# Designing an antibody Fv against ribonuclease P protein component 2

The target was ribonuclease P protein component 2 from *Pyrococcus horikoshii*.

Target sequence (residues named without a prefix): MMRKLKTLPPTLRDKNRYIAFEIISDGDFTKDEVKELIWKSSLEVLGETGTAIVKPWLIKFDPNTKTGIVRCDREYVEYLRFALMLVSEFNGKRLIIRTLGVSGTIKRLKRKFLAKYGWK

Starting Fv (heavy chain H: and light chain L:, each numbered sequentially): VH: EVQLVQSGAEVKKPGSSVKVSCKASGGTFIYSTISWVRQAPGQGLEWMGGIFVFLDKANYAQKFQGRVTITADESTSTAYMELSSLRSEDTAVYYCAREVHLNKPLRSPSWGQGTLVTVSS VL: NFMLTQPHSVSESPGKTVTISCTRSSGDIGSKFVYWYQQRPGSAPTTVIYRNDKRPSGVPDRFSGSIDSSSNSASLTISGLKTEDEADYYCQSLDNSVTQSVFGGGTKLTVL

Modelled complex:
Amino acid sequence: MMRKLKTLPPTLRDKNRYIAFEIISDGDFTKDEVKELIWKSSLEVLGETGTAIVKPWLIKFDPNTKTGIVRCDREYVEYLRFALMLVSEFNGKRLIIRTLGVSGTIKRLKRKFLAKYGWK
Amino acid sequence: EVQLVQSGAEVKKPGSSVKVSCKASGGTFIYSTISWVRQAPGQGLEWMGGIFVFLDKANYAQKFQGRVTITADESTSTAYMELSSLRSEDTAVYYCAREVHLNKPLRSPSWGQGTLVTVSS
Amino acid sequence: NFMLTQPHSVSESPGKTVTISCTRSSGDIGSKFVYWYQQRPGSAPTTVIYRNDKRPSGVPDRFSGSIDSSSNSASLTISGLKTEDEADYYCQSLDNSVTQSVFGGGTKLTVL
């Protein structure tokens, strides 16, 4: 359901968006590796200034399903999605990051996009 | 080939404004941060501000807040720096520098040739 | 905000190695990229190191950059020193909020 944002000033509104993603790879990744590759990709594509504006932050990663949740600033979702789409390798392992969906809350994100991967 | 070409030297009176241009060629302009750095005679490099063109977001050094405006025009691949209320101590060479953020392979920042602005009565 | 402190001048003989330090007054040097610029008299700066340790095309491999978290500093190292390396060198980095950029005061390198 689309949320209307006109009722509160920007300083009082939820500033975050959450992206559900899947790593498609023959290799395995730990949460720490995924944190590093997201951060590195953001720095390489968006620079330090862009990264500080976009504010990527890995919330959770399930290494068994290779699915996770990354948070960013609500105005800059597409910029983070773009950086993630350009990732092709980390530590010699080839990968693709597929965006499963975007939501304003983790609860809705899990229900809509991650339930089929066993997320509760 | 990545190049930055700046507008020519200017002589200005105190209290006036100057607008220096920086035209970028090569690379994708919208994925650039364009920084403005000045150097007074015999002095070091001093950051004035910059614009991340992709987000249309400018930041300014506190010293210049309220006097400097940095903009970018995507259609001409040109950034601008306007400094108002000029004083004699604003006499300097003004440089632009560009870092391209969507860059595979990674590319180093490039610098314009500089623009001398002289403020005298 | 913070300062980047460089020695005012350094000198060394041709063929030797020189290191120019860049010490950050507050915040972690390793949390933001450090850039190094060379400026010859009468010329615009050029980039010799970007993003801590990366060398642009055309910059000789005798130029290297490094970060030392224990001293909260970055270093530019020039081995096999040549007379054409005589120039001013500046380091640069961002503040933690990524709204301000800071240059070091510059280091004059003299090749004896």

All structures and effects described here came from computation, and none was measured in an experiment.

## 1. H:F52L and H:F54V

Exchanging two CDR-H2 phenylalanines for smaller side chains, H:F52L and H:F54V, was predicted to improve binding. The starting Fv could not be placed reliably on the target, so there were no earlier contacts to compare. In the mutant, H:L52 grazed L46 and G50, while H:V54 rested against Y79. Less bulk may have helped the loop settle, though neither replacement could be credited alone. Both were carried forward.

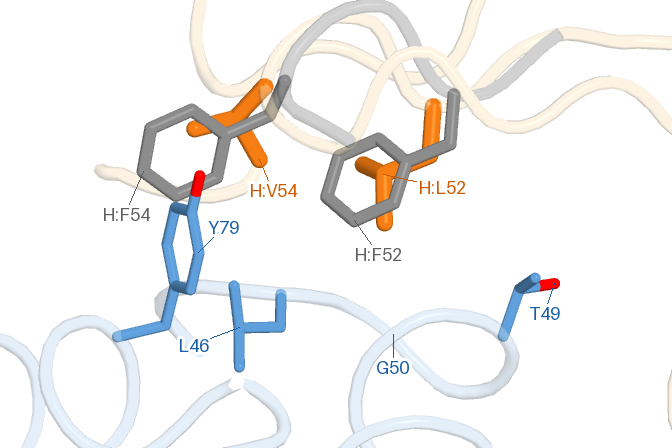
H:F52L and H:F54V, with old side chains in gray, new ones in orange, and target residues L46, T49, G50 and Y79 in blue. Only one of the repeated predictions is pictured each time, with dashes for its possible hydrogen bonds; the description keeps to bonds found in a majority of the models.

## 2. H:V54L and L:S101W

The mutant carrying H:V54L and L:S101W came out ahead in the prediction and became the best design so far. H:L54 lay against Y79, as the valine had. In CDR-L3, the serine had made no lasting contact, whereas L:W101 packed against E48 and hydrogen-bonded to T49. Tryptophan can do both because it combines a broad ring with an NH donor.

The pose also shifted. H:L102 met V45, L:N96 met A52 and L:Y35 hydrogen-bonded to E48, while H:Y31 left V45 and L:V98 left E48 and T49. The tryptophan's contribution could not be separated from the leucine's.

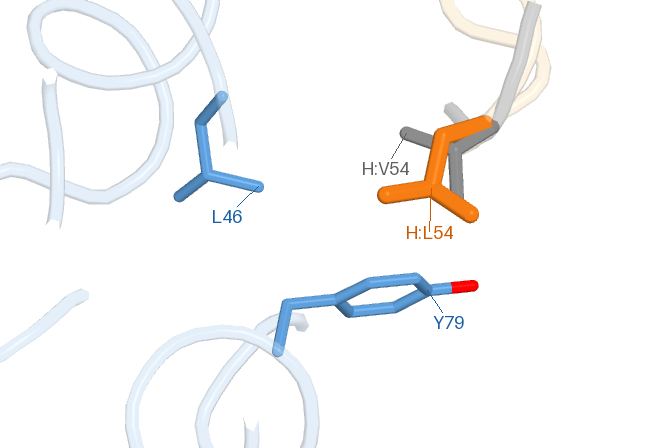
H:V54L beside target residues L46 and Y79.

## 3. H:Y31F and L:N96S

Together, H:Y31F and L:N96S were predicted to be neutral, and neither was kept. In CDR-H1, H:Y31 had brushed F82, and the phenylalanine brushed both V45 and F82. The shorter L:S96 only skimmed A52, where asparagine had packed. H:H101 gained a hydrogen bond to the V45 backbone, perhaps offsetting packing lost elsewhere at L43, I53 and L86.

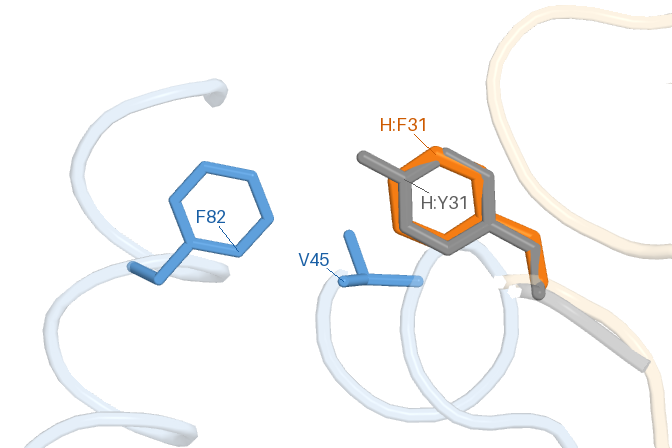
H:Y31F with target residues V45 and F82.

## 4. L:T99V

L:T99V gave a better predicted binder and was retained. This CDR-L3 threonine had leaned on I53, and valine reached both A52 and I53. The two side chains have nearly the same shape, but valine carries a methyl in place of the hydroxyl, which probably suited this nonpolar stretch of target helix.

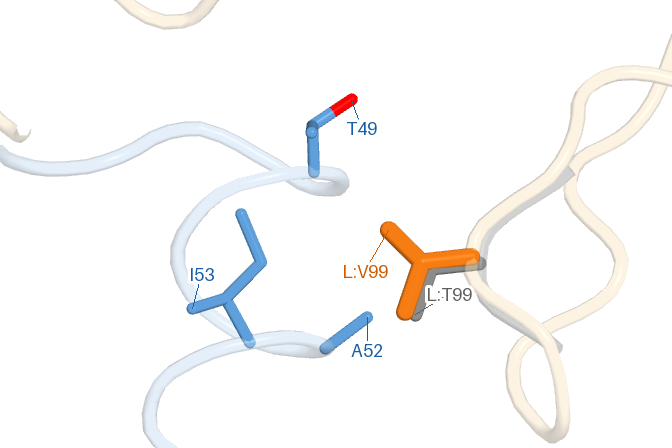
L:T99V near target residues T49, A52 and I53.

## 5. L:K32S and L:N96S

The pair L:K32S and L:N96S came out level with the best design so far in the prediction and was set aside. The CDR-L1 lysine had packed against E48 and the asparagine against A52, and each serine kept only a glancing contact. Meanwhile, H:K57 moved from I53 to M2 and Y76, and the backbones of H:A58 and M2 formed a hydrogen bond. Either the lost packing mattered little or these gains compensated.

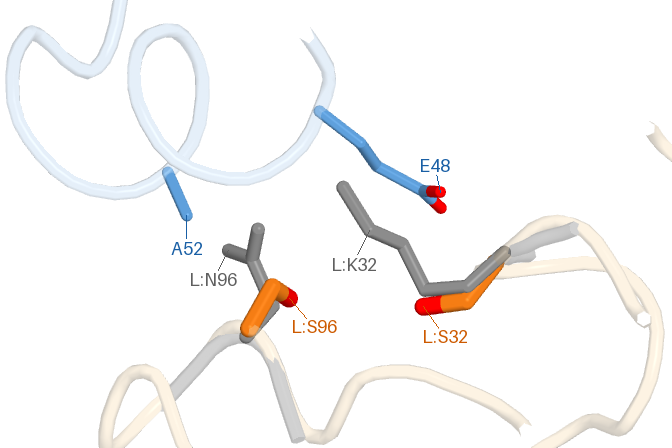
L:K32S and L:N96S with target residues E48 and A52.

## 6. H:L52Y

H:L52Y was predicted to impair binding severely, so leucine stayed. Where leucine had only grazed L46 and G50, tyrosine pressed against L46, T49, G50 and I53 and hydrogen-bonded to the L46 backbone. H:Y31 also picked up M1 and M2.

However, H:L102 lost L86, L:V99 lost I53, and L:W101 lost its hydrogen bond to T49. The ring may have been too large for this spot, making its own contacts at the expense of other loops.

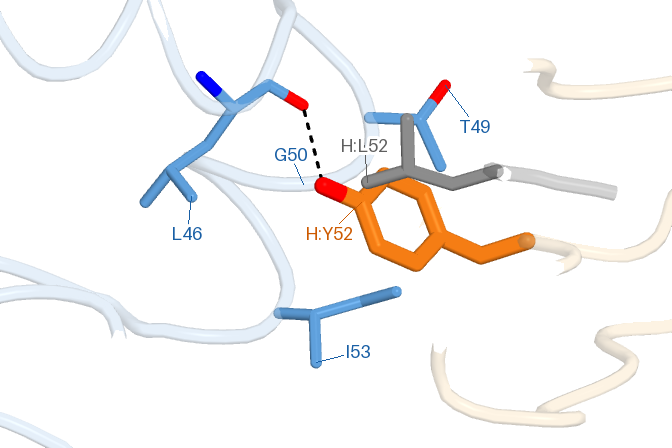
H:L52Y among target residues L46, T49, G50 and I53.

## 7. H:L52V

With H:L52V, the Fv was expected to be a stronger binder, and this mutant became the best design so far. Although smaller, valine sat snugly against T49 and G50, replacing leucine's faint contacts with L46 and G50. Elsewhere, L:N96 loosened from A52. Glycine leaves a helix's backbone exposed, and a compact, branched side chain plausibly fitted that shallow surface better.

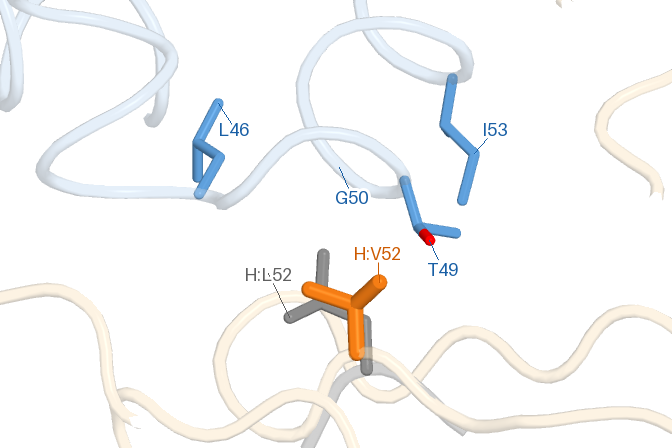
H:L52V among target residues L46, T49, G50 and I53.

## 8. H:H101N and H:S108A

The CDR-H3 replacements H:H101N and H:S108A left predicted binding about the same and were not adopted. Histidine had hydrogen-bonded to the backbone of V45 and L46 and packed against both, as well as G47. Asparagine preserved most of this, trading the G47 packing for another backbone hydrogen bond, which suggested that either polar side chain could serve. Neither H:S108 nor H:A108 engaged the target consistently.

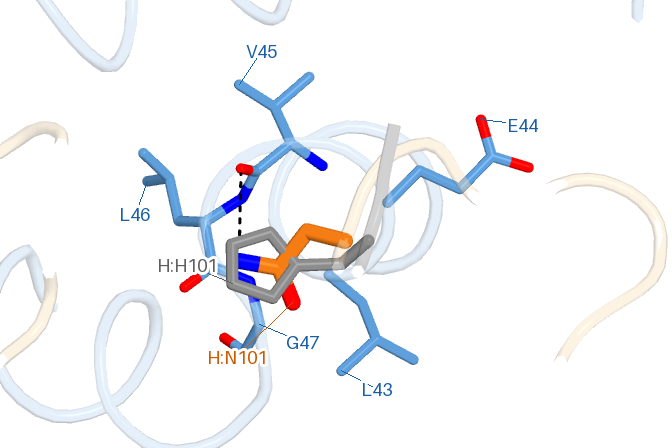
H:H101N alongside target residues L43, E44, V45, L46 and G47.

## 9. H:T33D and L:N96S

Combining H:T33D with L:N96S was predicted to be neutral, leaving the best design so far unchanged. In CDR-H1, threonine had skimmed L46 and T49, and aspartate added only a light touch on G47. L:S96, like the asparagine, hardly reached A52. H:L55 gained G50, while L:Y35 and L:W101 lost their holds on E48 and L:V99 left A52. The contacts did not explain why those losses cost so little.

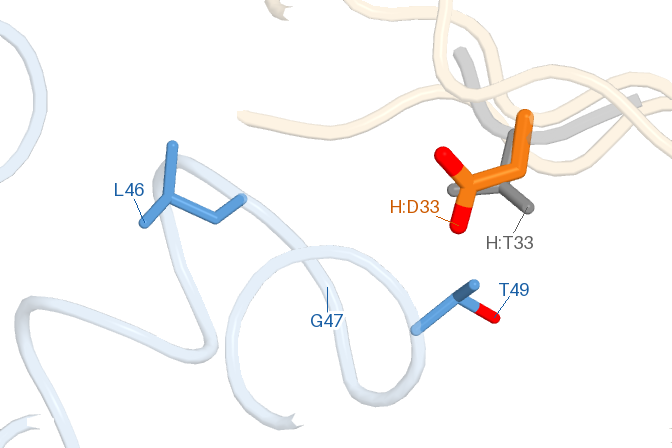
H:T33D near target residues L46, G47 and T49.

## 10. H:K57F

H:K57F made neither a better nor a poorer predicted binder, and lysine was kept. Both side chains at this CDR-H2 position lay against I53, and the mutant added packing of H:L55 with G50 and L:N96 with A52. Lysine's hydrocarbon stem may already have supplied what an aromatic ring could offer here.

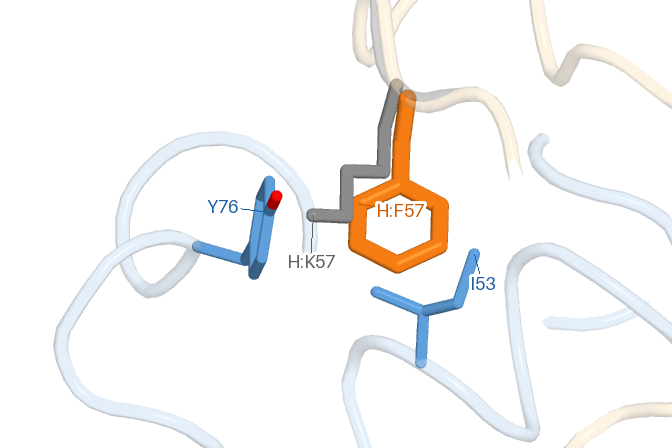
H:K57F with target residues I53 and Y76.

## 11. H:Y31M and H:T33N

The mutant with H:Y31M and H:T33N roughly tied with the best design so far in the prediction and went no further. H:Y31 had rested on F82, whereas methionine settled on V45. H:N33 replaced threonine's faint contacts with a hydrogen bond to the L46 backbone, and H:R107 formed a salt bridge with E44. Polar groups must shed water to pair up, which may be why these additions brought no net benefit.

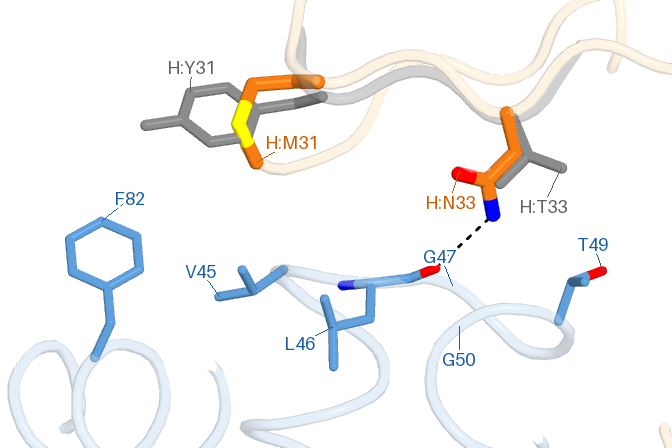
H:Y31M and H:T33N with target residues V45, L46, G47, T49, G50 and F82.

## 12. H:L54I

Switching to leucine's isomer with H:L54I was predicted to be neutral, so leucine remained. Isoleucine kept the packing against Y79 and extended it to F82. H:Y31 gained V45, while H:K57 lost I53. This aromatic patch of the target appeared to accept either branching pattern.

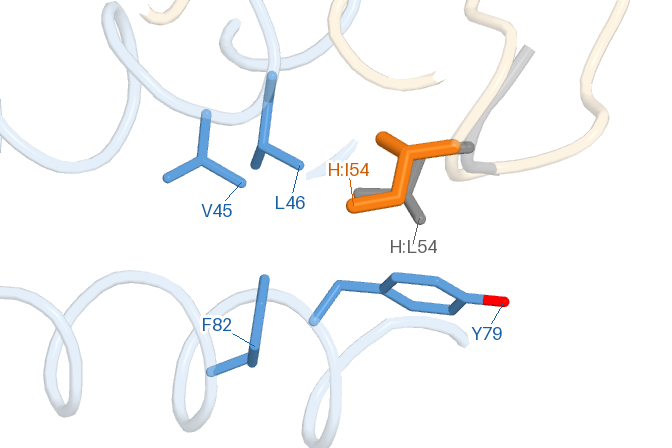
H:L54I beside target residues V45, L46, Y79 and F82.

## 13. H:T33Y and H:K57I

H:T33Y with H:K57I came out behind in the prediction, and both were dropped. Tyrosine packed against T49, which threonine had only brushed, and H:I57 lay on Y76 where lysine had lain on I53. H:L55 lost I53 as well, although H:H101 gained a hydrogen bond to the E44 backbone. Drawing CDR-H2 away from I53 may have been costly, but either replacement could have been responsible.

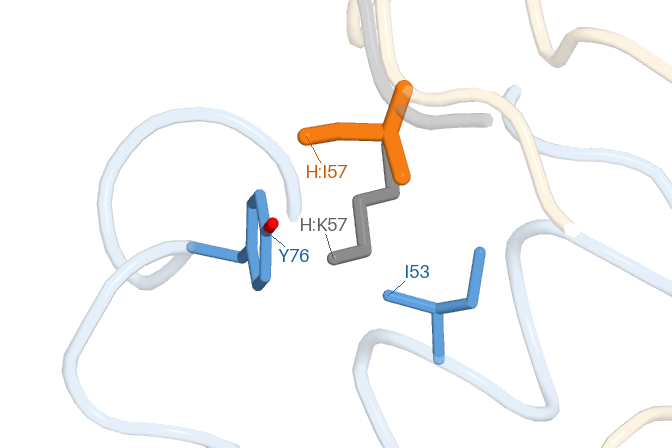
H:K57I with target residues I53 and Y76.

## 14. H:T33L

H:T33L had no appreciable effect on predicted binding and was not carried forward. Leucine turned threonine's light touch on T49 into real packing. New contacts appeared elsewhere with E44, G50 and A52, but H:H101 lost its packing against V45, and L:Y35 and L:W101 let go of E48. The gains and losses seemed to cancel.

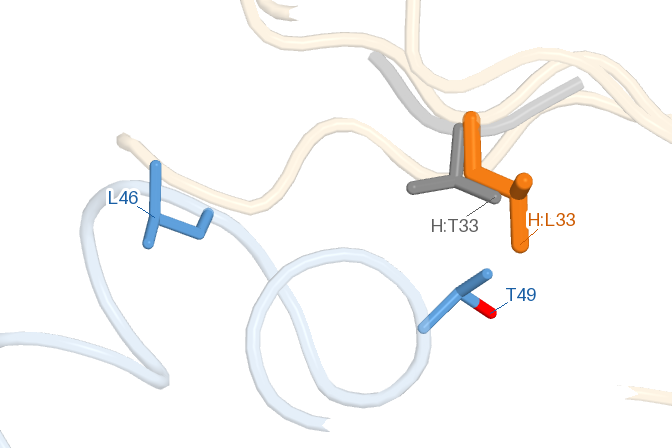
H:T33L near target residues L46 and T49.

## 15. H:V52R

H:V52R produced a far poorer predicted binder, so valine was retained. Valine had fitted against T49 and G50, whereas arginine lay on L46 and G50 and hydrogen-bonded to the backbone of V45 and L46. Other residues gained packing at T49, G50 and A52, while H:H101 lost its packing against V45, and L:Y35 and L:W101 lost E48.

The same losses had accompanied the neutral H:T33L, so they could not explain the drop alone. More likely, a long, charged side chain was hard to accommodate so close to the helix.

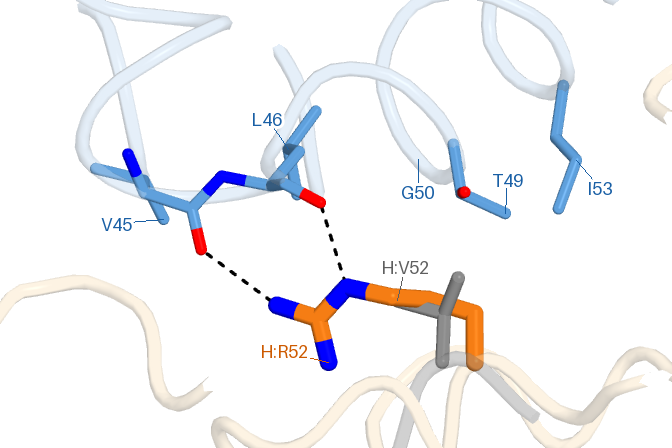
H:V52R among target residues V45, L46, T49, G50 and I53.

## The best design and what the predictions favored

The best design overall carried H:F52V, H:F54L, L:T99V and L:S101W. It came out far ahead of the start in the prediction, with a confidently modelled interface.

Final Fv: VH: EVQLVQSGAEVKKPGSSVKVSCKASGGTFIYSTISWVRQAPGQGLEWMGGIVVLLDKANYAQKFQGRVTITADESTSTAYMELSSLRSEDTAVYYCAREVHLNKPLRSPSWGQGTLVTVSS VL: NFMLTQPHSVSESPGKTVTISCTRSSGDIGSKFVYWYQQRPGSAPTTVIYRNDKRPSGVPDRFSGSIDSSSNSASLTISGLKTEDEADYYCQSLDNSVVQWVFGGGTKLTVL

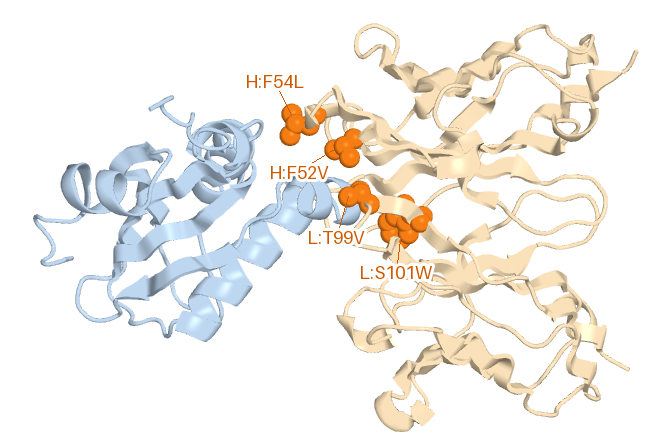
The whole final complex, with the target in pale blue, the binder in pale orange and side chains that differ from the start as orange spheres.

The predictions favored a binder covering the mostly helical surface from L43 to V54, together with Y76, Y79, F82 and L86. CDR-H2 supplied aliphatic packing: compact H:V52 against T49 and G50, leucine or isoleucine at H:54 against Y79, and H:L55 among L46, I53, V54, Y76 and Y79. In CDR-H3, histidine or asparagine at H:101 hydrogen-bonded to the target backbone, while H:L102 paired its backbone with that of E44 and packed against L86.

The light chain surrounded E48 with L:K32, L:F33, L:Y35, L:L94 and L:W101, the tryptophan also hydrogen-bonding to T49. Beside A52, nonpolar valine was preferred to threonine at L:99. Several contact residues, including H:L55, H:L102 and L:F33, were never varied, so their importance rested on the modelled structure alone.

Positions H:31, H:33, H:57, L:32 and L:96 tolerated replacements without predicted gain, although H:T33Y combined with H:K57I was disfavored. Above all, the predictions argued against a large side chain at H:52, where tyrosine and arginine each added hydrogen bonding yet fell far behind, and valine, the smallest residue tried, did best.